A helical minibinder against the chemotaxis protein CheZ

The binder covered a long, mostly helical surface of CheZ from Piscirickettsiaceae. At one end, hydrophobic side chains lay beside a stretch of loop, and toward the other the surface became more polar and charged. The 65-residue binder laid two helices along it, with the second supplying most of the contacts.

Target sequence, possibly a single domain of the protein: MSELSPQEKIQTCLDYLDKRLEETSLQTIQIAETILADIRELNLDYSEAAKNNQLAEYLTRLRDTQVNWMHQLQDIILEQTNRDLSGQVIQVLNNFTNKLNEVHLKHLDFDLPSAVASKQANAFEYLSQEEIDLLFSDQNMPSENKDL

Starting binder sequence: SEADAYSRAFLRGLRRRLRPGREILEEVGSDTDAADRRDRRIVRRGLEQIRILERLLRELEEAFA

This is the structural model for those sequences.
């Protein structure tokens, strides 16, 4: 098991961060789709609630849904603020590390942050579907105590 | 050298730019009303990212010391 060079350690950290930012973008889309689905549901349900004299229940559900939307929109705002800030710093560091000389690299002897090291070891989320199937077929017994 | 001092100051400036973002995330993360919701995952991810960047920036600053 070879130890990573300082340049490789820096690049591993930056690659991890780029992947985490990509996951952030996917989450934003998912939140927006959930809000749209809520809007469609509320629009469809209004007429039936009015017709069945259930507007009090409808308004309670609307209010609860609006509180949830507020939290979801706050999530998007936080995510975009962090994405803008961290993305700019990552890009600058990618360009800056290309300028390090041997003297600087000699003094860059650090351990990978634990979050990066653990994600490096748990890279299953980047495996192909075939590789995932192979790994889980070796472990895959329908093991929820059927044999017990 | 003077070039190294400039690089160190540049890197320190980047690290200081991250501080307000970290403080906002820490403040949001301490809000117990959102503690069991989606906010905690976004906050934890953001803090993880900023702390890794701060760590890298500190290591690079020392390399240019």
């Amino acid at each position: 098991m070879s130890e990573l060079s300082p340049q490789e350690k820096i690049q591993t950290c930056l690659d991890y961060l780029d992947k985490r930012l990509e996951e952030t973008s996917l989450q934003t889309i998912q939140i927006a789709e959930t809000i749209l689905a809520d809007i469609r549901e509320l629009n469809l349900d209004y007429s039936e609630a009015a017709k069945n004299n259930q507007l009090a229940e409808y308004l309670t559900r609307l209010r609860d849904t609006q509180v949830n939307w507020m939290h979801q929109l706050q999530d998007i705002i936080l995510e975009q603020t962090n994405r803008d800030l961290s993305g700019q710093v990552i890009q600058v560091l990618n360009n800056f590390t290309n300028k390090l000389n041997e003297v600087h690299l000699k003094h860059l002897d650090f351990d990978l942050p634990s979050a990066v090291a653990s994600k490096q070891a748990n890279a299953f989320e980047y495996l192909s579907q075939e590789e995932i199937d192979l790994l889980f077929s070796d472990q895959n017994m329908p093991s929820e105590n059927k044999d017990l | 050298s003077e070039a190294d001092a400039y690089s160190r100051a540049f890197l320190r400036g980047l690290r200081r730019r991250l501080r307000p973002g970290r403080e906002i995330l820490e403040e949001v993360g301490s809000d117990t009303d959102a503690a069991d919701r989606r906010d905690r995952r976004i906050v934890r991810r953001g803090l993880e990212q900023i702390r890794i960047l701060e760590r890298l920036l500190r290591e690079l600053e020392e390399a240019f010391a």

All structures and all effects of substitutions described here were computed by prediction, not measured. Each design made one substitution in the binder and was compared with the working design, meaning the best one up to that point.

1. The first design changed Leu56 to Glu. This leucine, on the binder's second helix, had rested against the target's Cys13, Leu14, Leu93 and Phe110. Predicted affinity was far lower, and the substitution was dropped. No reliable pose emerged, so the glutamate's contacts could not be read. A carboxylate gives up much of its hydration on entering a nonpolar pocket, and this one probably offered nothing in return for the loss of the leucine's packing.

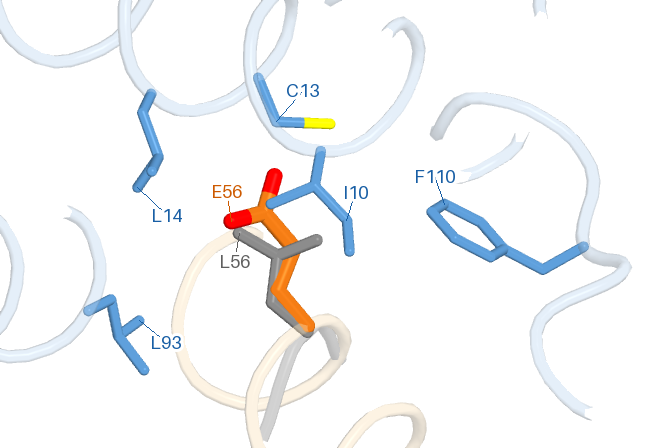
Leu56 to Glu, laid onto the earlier pose near the target's Cys13, Leu14, Leu93 and Phe110, with the old side chain gray, the new one orange and target residues blue. Only one of the repeated predictions is pictured each time, with dashes for its possible hydrogen bonds; the text follows the consensus of the predictions, so the two can differ.

2. Ile50 to Lys altered a second-helix residue that had only grazed the target's Asn82 and Ser86. The calculation disfavored it, and the isoleucine stayed. The lysine lay against Asn82 and formed a hydrogen bond to Ser86, so the contacts alone did not explain the result. Possibly a bond to a neutral partner was too little to pay for restraining and partly desolvating a flexible, charged side chain.

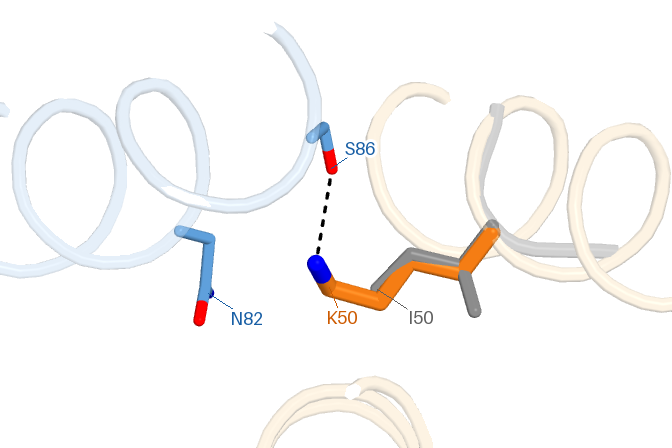
Ile50 to Lys beside the target's Asn82 and Ser86.

3. Leu53, a turn before Leu56 on the same helix, had sat among the target's Leu17, Ser86, Val89 and Ile90. With Leu53 to Tyr, the modelled interaction got much weaker, and the change was discarded. The tyrosine kept those neighbors and added a hydrogen bond to Ser86, while the binder's Arg38 reached the target's Asp75. However, the binder's Leu18 lost the target's Val89, and its Leu56 lost the target's Leu14. The ring was probably too bulky for the site and disturbed the packing around it.

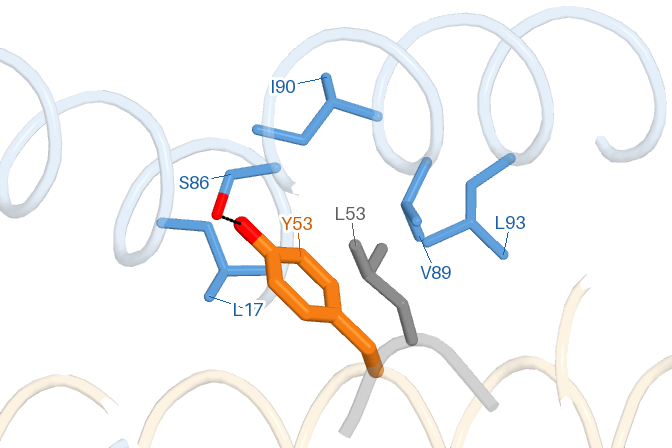
Leu53 to Tyr among the target's Leu17, Ser86, Val89, Ile90 and Leu93.

4. On the binder's first helix, Leu11 to Phe replaced a residue that had leaned on the target's Phe96. This design came out behind in the prediction and was set aside. The phenylalanine touched Leu93 as well as Phe96, and distant contacts appeared from the binder's Arg38 and Arg44 to the target's His71 and Ile132, respectively. Meanwhile the binder's Ser7 and Phe10 came away from Phe96, and its Leu14 from the target's Val92. The larger side chain seemed to gain its own contact by displacing the rest of its helix.

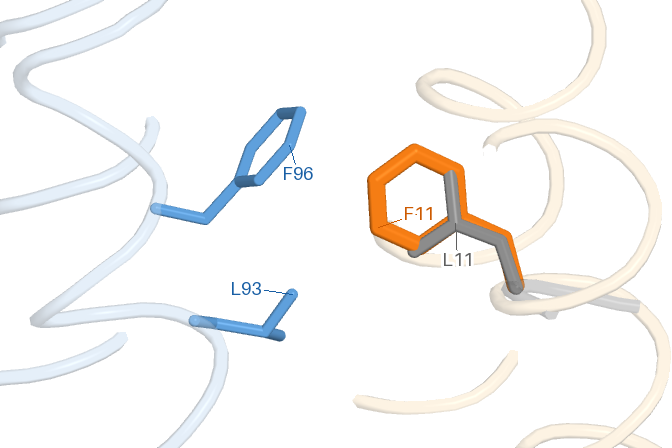
Leu11 to Phe near the target's Leu93 and Phe96, with the earlier binder laid onto the new pose.

5. Leu56 to Ser returned to the leucine held by the target's Cys13, Leu14, Leu93 and Phe110. The design was expected to be a far weaker binder, and Leu56 was kept. Again the complex could not be placed with confidence. Since serine is uncharged, buried charge could not account for both results at this position. Their common feature, and the likelier cause, was the removal of a hydrophobic side chain that filled the pocket.

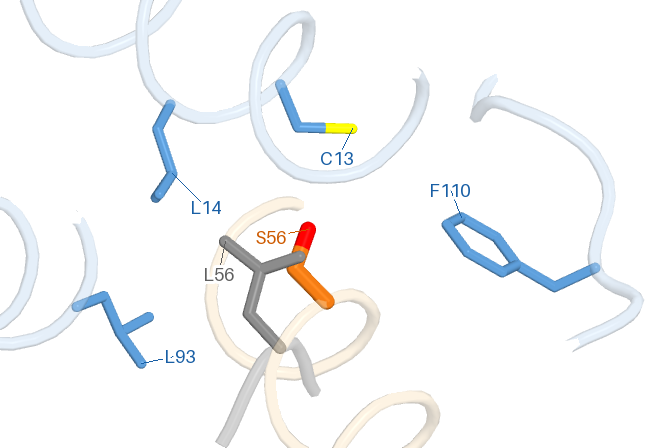
Leu56 to Ser with the target's Cys13, Leu14, Leu93 and Phe110.

6. Leu18 to Val shortened a first-helix side chain that had spanned the target's Leu85 and Val89. Predicted affinity was lower, so the working design stood. Valine still met Val89, as the binder's Leu14 now did too, but it no longer reached Leu85. The lost reach was the probable cause, although valine's branching close to the backbone also suits a helix less well.

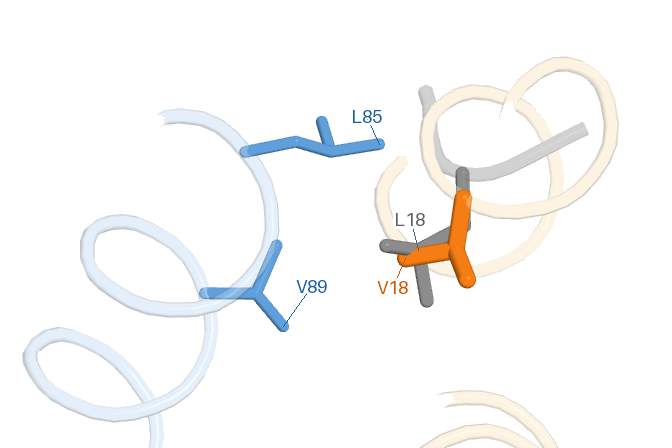
Leu18 to Val facing the target's Leu85 and Val89.

7. Glu48 to Lys reversed a charge on the second helix. The glutamate had touched the target's Tyr16 and Ala115, with a hydrogen bond to Tyr16 and a salt bridge to the target's Arg20. The modelled interaction got weaker, and the lysine was not adopted. It retained only the contact with Ala115. Elsewhere, the binder's Arg38 gained a salt bridge to the target's Asp75, and its Gln49 lost a hydrogen bond to the target's Asn82. Bringing a positive charge near Arg20 was a plausible source of the penalty.

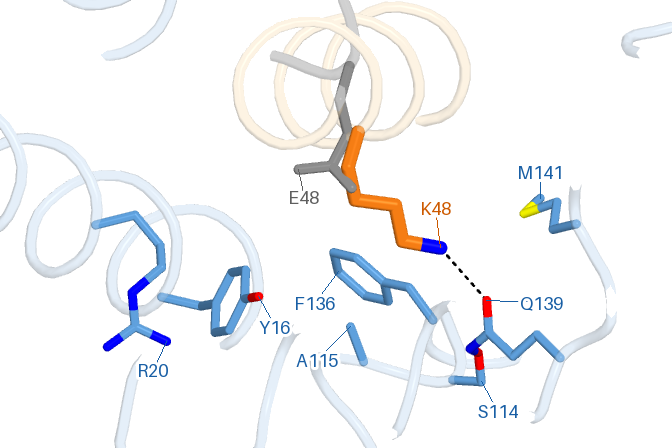
Glu48 to Lys near the target's Tyr16, Arg20 and Ala115.

8. Asp39 to Arg reversed a charge near the start of the second helix, where the aspartate had lain close to the target's similarly charged Asp75. The calculation favored this design, and it became the working design. The arginine lay against Asp75 in a salt bridge and hydrogen-bonded to the target's Gln74 and His71, including the histidine's backbone. The binder's Arg38 also paired with Asp75, its Asp36 bonded to His71, and its Leu25 met the target's Asn82, though its Gln49 lost the bond to Asn82. Exchanging repulsion for attraction, with a long side chain able to donate several hydrogen bonds, likely explained the gain.

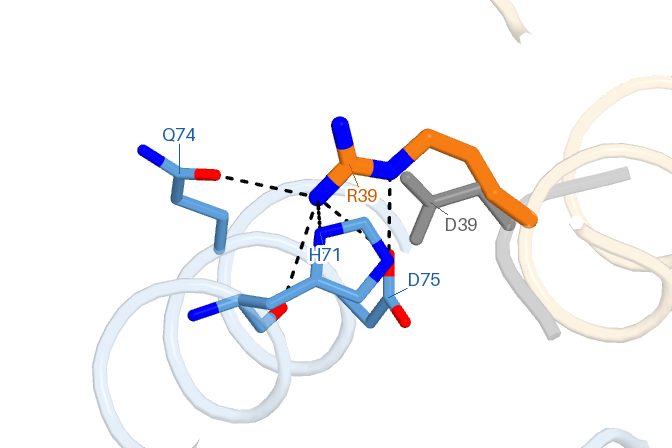
Asp39 to Arg beside the target's His71, Gln74 and Asp75.

9. Gln49 to Ile came next, midway along the second helix. In the working design the glutamine had only rested on the target's Leu17. Predicted affinity was higher, and Ile49 was carried forward together with Arg39. The isoleucine made contact with the target's Leu17, Arg20 and Leu21. Nearby, the binder's Ile42 reached the target's Gln27, and its Arg45 reached the target's Glu23 and Thr24. Leucines and the aliphatic stem of an arginine make a largely nonpolar surface, which probably suited a hydrocarbon better than an amide left without a partner.

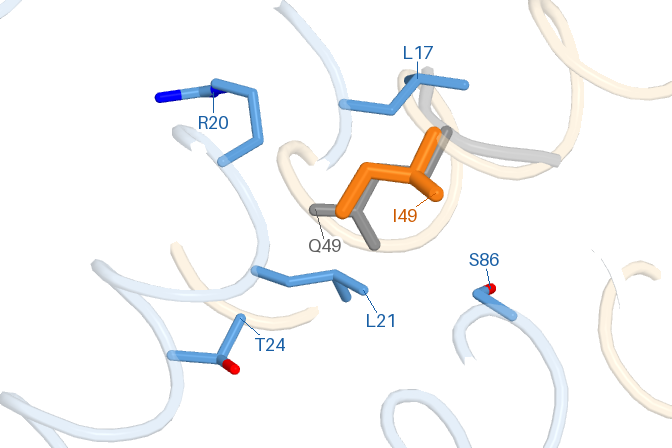
Gln49 to Ile near the target's Leu17, Arg20 and Leu21.

10. Glu48 to Leu removed the carboxylate of a residue that had lain against the target's Tyr16, hydrogen-bonded to it and paired with the target's Arg20. The prediction was essentially unchanged, and the working design kept Glu48. Leucine preserved only the packing against Tyr16. The binder's Arg45 moved away from Arg20, and its Ile42 from the target's Gln27. The glutamate's polar bonds thus appeared dispensable, which suggested that the earlier lysine had suffered more from its own charge than from losing them.

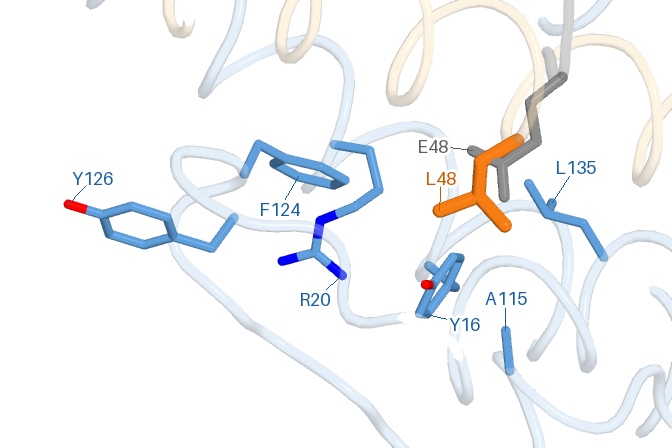
Glu48 to Leu near the target's Tyr16, Arg20 and Ala115.

11. Arg39 to Tyr put an aromatic ring in place of the arginine that had engaged the target's His71, Gln74 and Asp75. The design was expected to be a weaker binder, and Arg39 remained. The tyrosine lay against the target's Asn68 and Gln72 instead, and the binder's Arg40 took up a salt bridge to Asp75. Among other shifts, the binder's Arg17 lost its hydrogen bond to the target's Gln88, and its Arg38 left the target's Ile31. A neighboring charge apparently could not replace the full set of bonds made by Arg39.

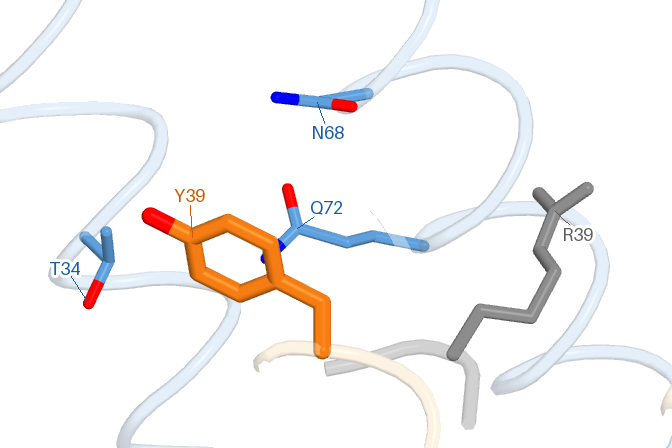
Arg39 to Tyr near the target's Thr34, Asn68 and Gln72, with the earlier binder laid onto the new pose.

12. The binder's Arg45 had stretched across the target's Arg20, Glu23 and Thr24, with a hydrogen bond to the target's Gln27 and a salt bridge to its Glu79. Arg45 to Gln left predicted affinity about the same and was not carried forward. Glutamine kept only the bond to Gln27, and the binder's Ile42 lost touch with that residue. The arginine's attractions may have been offset by its closeness to the positive Arg20, so that a well-connected residue contributed little overall.

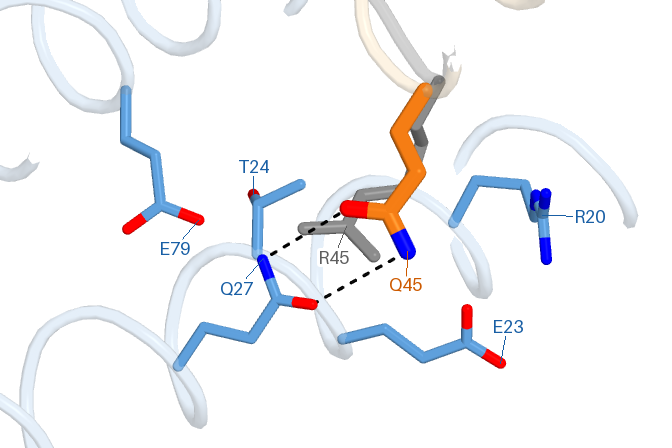
Arg45 to Gln among the target's Arg20, Glu23, Thr24, Gln27 and Glu79.

13. Arg55 to Ser trimmed a second-helix residue facing the target's loop, where it had bonded to the backbone of Asp111 and touched Pro113. The calculation showed no clear preference, so the arginine stayed. Serine made no lasting contact with the target. The arginine's interactions at this edge probably had little net value, since water can satisfy an exposed backbone about as well.

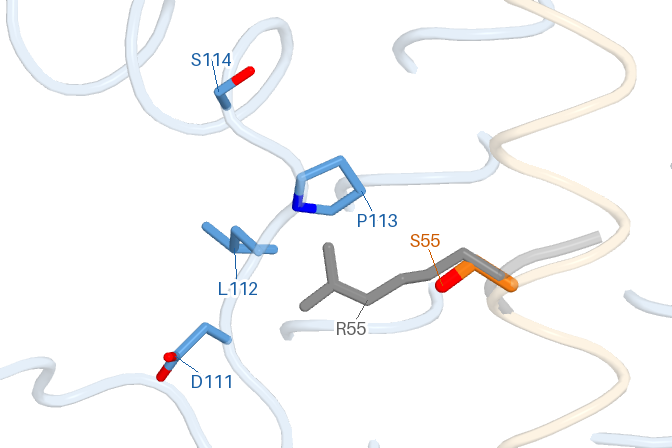
Arg55 to Ser beside the target's loop residues Asp111, Leu112 and Pro113.

14. Arg39 to Asp restored the starting residue, now with Ile49 present, in place of the arginine bonded to the target's His71, Gln74 and Asp75. This design came out far behind in the prediction and was dropped. It gave no dependable pose. Like tyrosine, aspartate could not reproduce the arginine's bonds, and it would also be expected to repel Asp75, which may explain the larger penalty. Why the pose became uncertain, when the starting binder also carried Asp39, was not clear from the contacts.

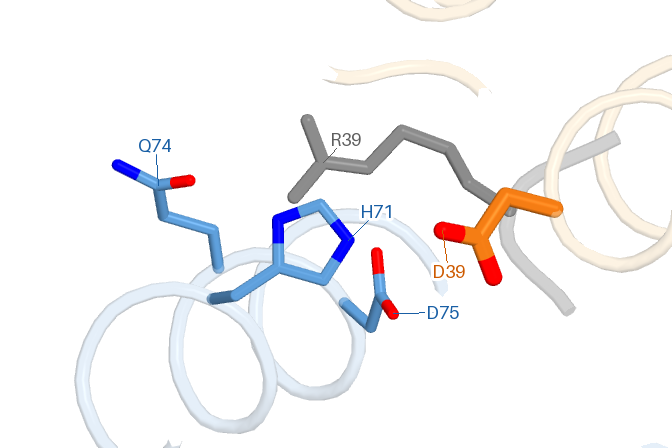
Arg39 to Asp, laid onto the earlier pose near the target's His71, Gln74 and Asp75.

15. Near the end of the second helix, Leu60 to Val shortened a side chain that had contacted the target's Thr97 and Leu108. The modelled interaction held about level, and Leu60 was retained. Valine kept Thr97 and traded Leu108 for the target's Phe96. The binder's Leu56 regained contact with the target's Leu93, while its Arg39 lost a hydrogen bond to the target's His71. This site seemed to offer a smaller hydrophobic residue an alternative way to fit.

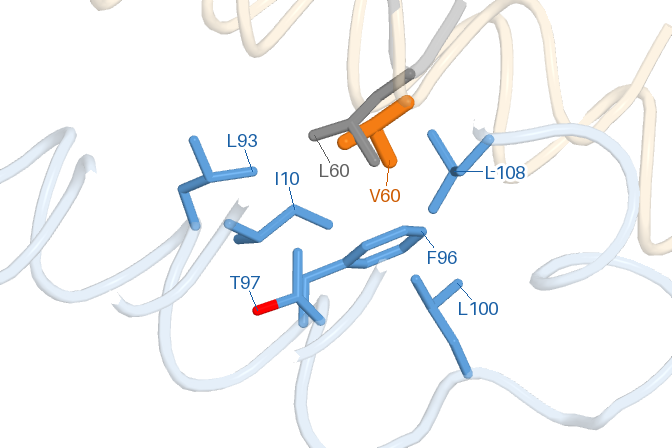
Leu60 to Val near the target's Phe96, Thr97 and Leu108.

16. Glu48 to Gln kept the shape but removed the charge of the residue that had bonded to the target's Tyr16 and Arg20. Predicted affinity hardly moved, and the working design stood. Glutamine still lay against Tyr16 and hydrogen-bonded to both partners. Like leucine, it indicated that the salt bridge was optional. Only the positive lysine had been disfavored here, although it was tested in an earlier working design.

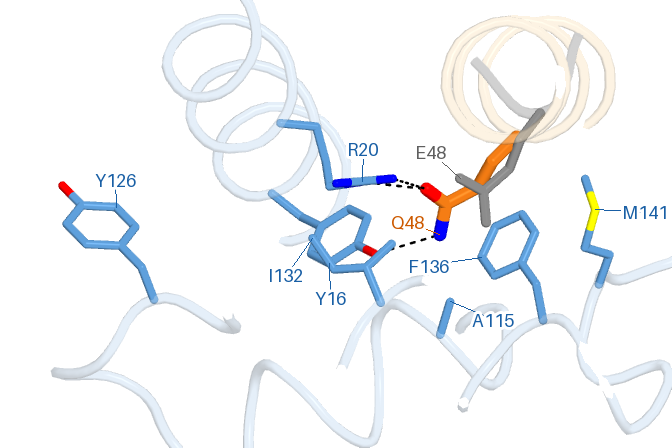
Glu48 to Gln near the target's Tyr16, Arg20 and Ala115.

The best design overall was the ninth, which combined Asp39 to Arg with Gln49 to Ile. It was expected to be a much stronger binder than the starting design, and its interface was predicted with confidence.

Final binder sequence: SEADAYSRAFLRGLRRRLRPGREILEEVGSDTDAADRRRRRIVRRGLEIIRILERLLRELEEAFA

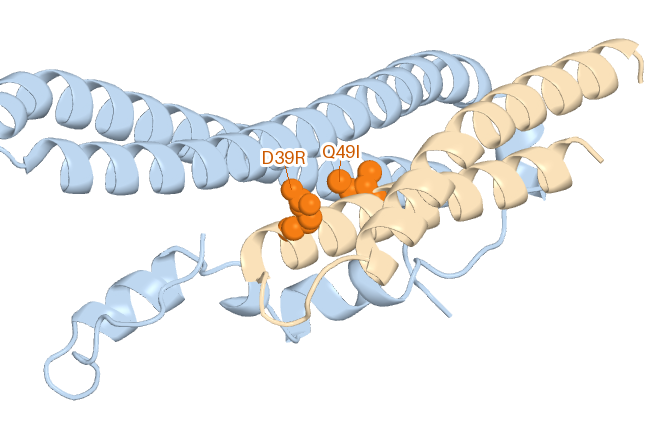
The final complex, with the target pale blue, the binder pale orange and the substituted side chains Arg39 and Ile49 as orange spheres.

On this target, the predictions favored a closely fitted hydrophobic core with a charged anchor at one end. In the core, they favored leucine at binder position 56, against the target's Cys13 and Phe110, and at position 53, against the target's Leu17, Val89 and Ile90. Isoleucine at position 49 extended that packing toward the target's Leu21. On the binder's first helix, leucine was preferred at positions 11 and 18. The anchor was arginine at binder position 39, facing the target's His71, Gln74 and Asp75.

The calculations tolerated glutamine at binder position 45, leucine or glutamine at 48, serine at 55 and valine at 60, each tested singly. They argued against polar residues at 56, aromatic rings at 11 and 53, a shorter side chain at 18, lysine at 48 or 50, and tyrosine or especially aspartate at 39. An added hydrogen bond was not enough to raise predicted affinity, and the favored side chains were those that matched the size, polarity and charge of the surface opposite them.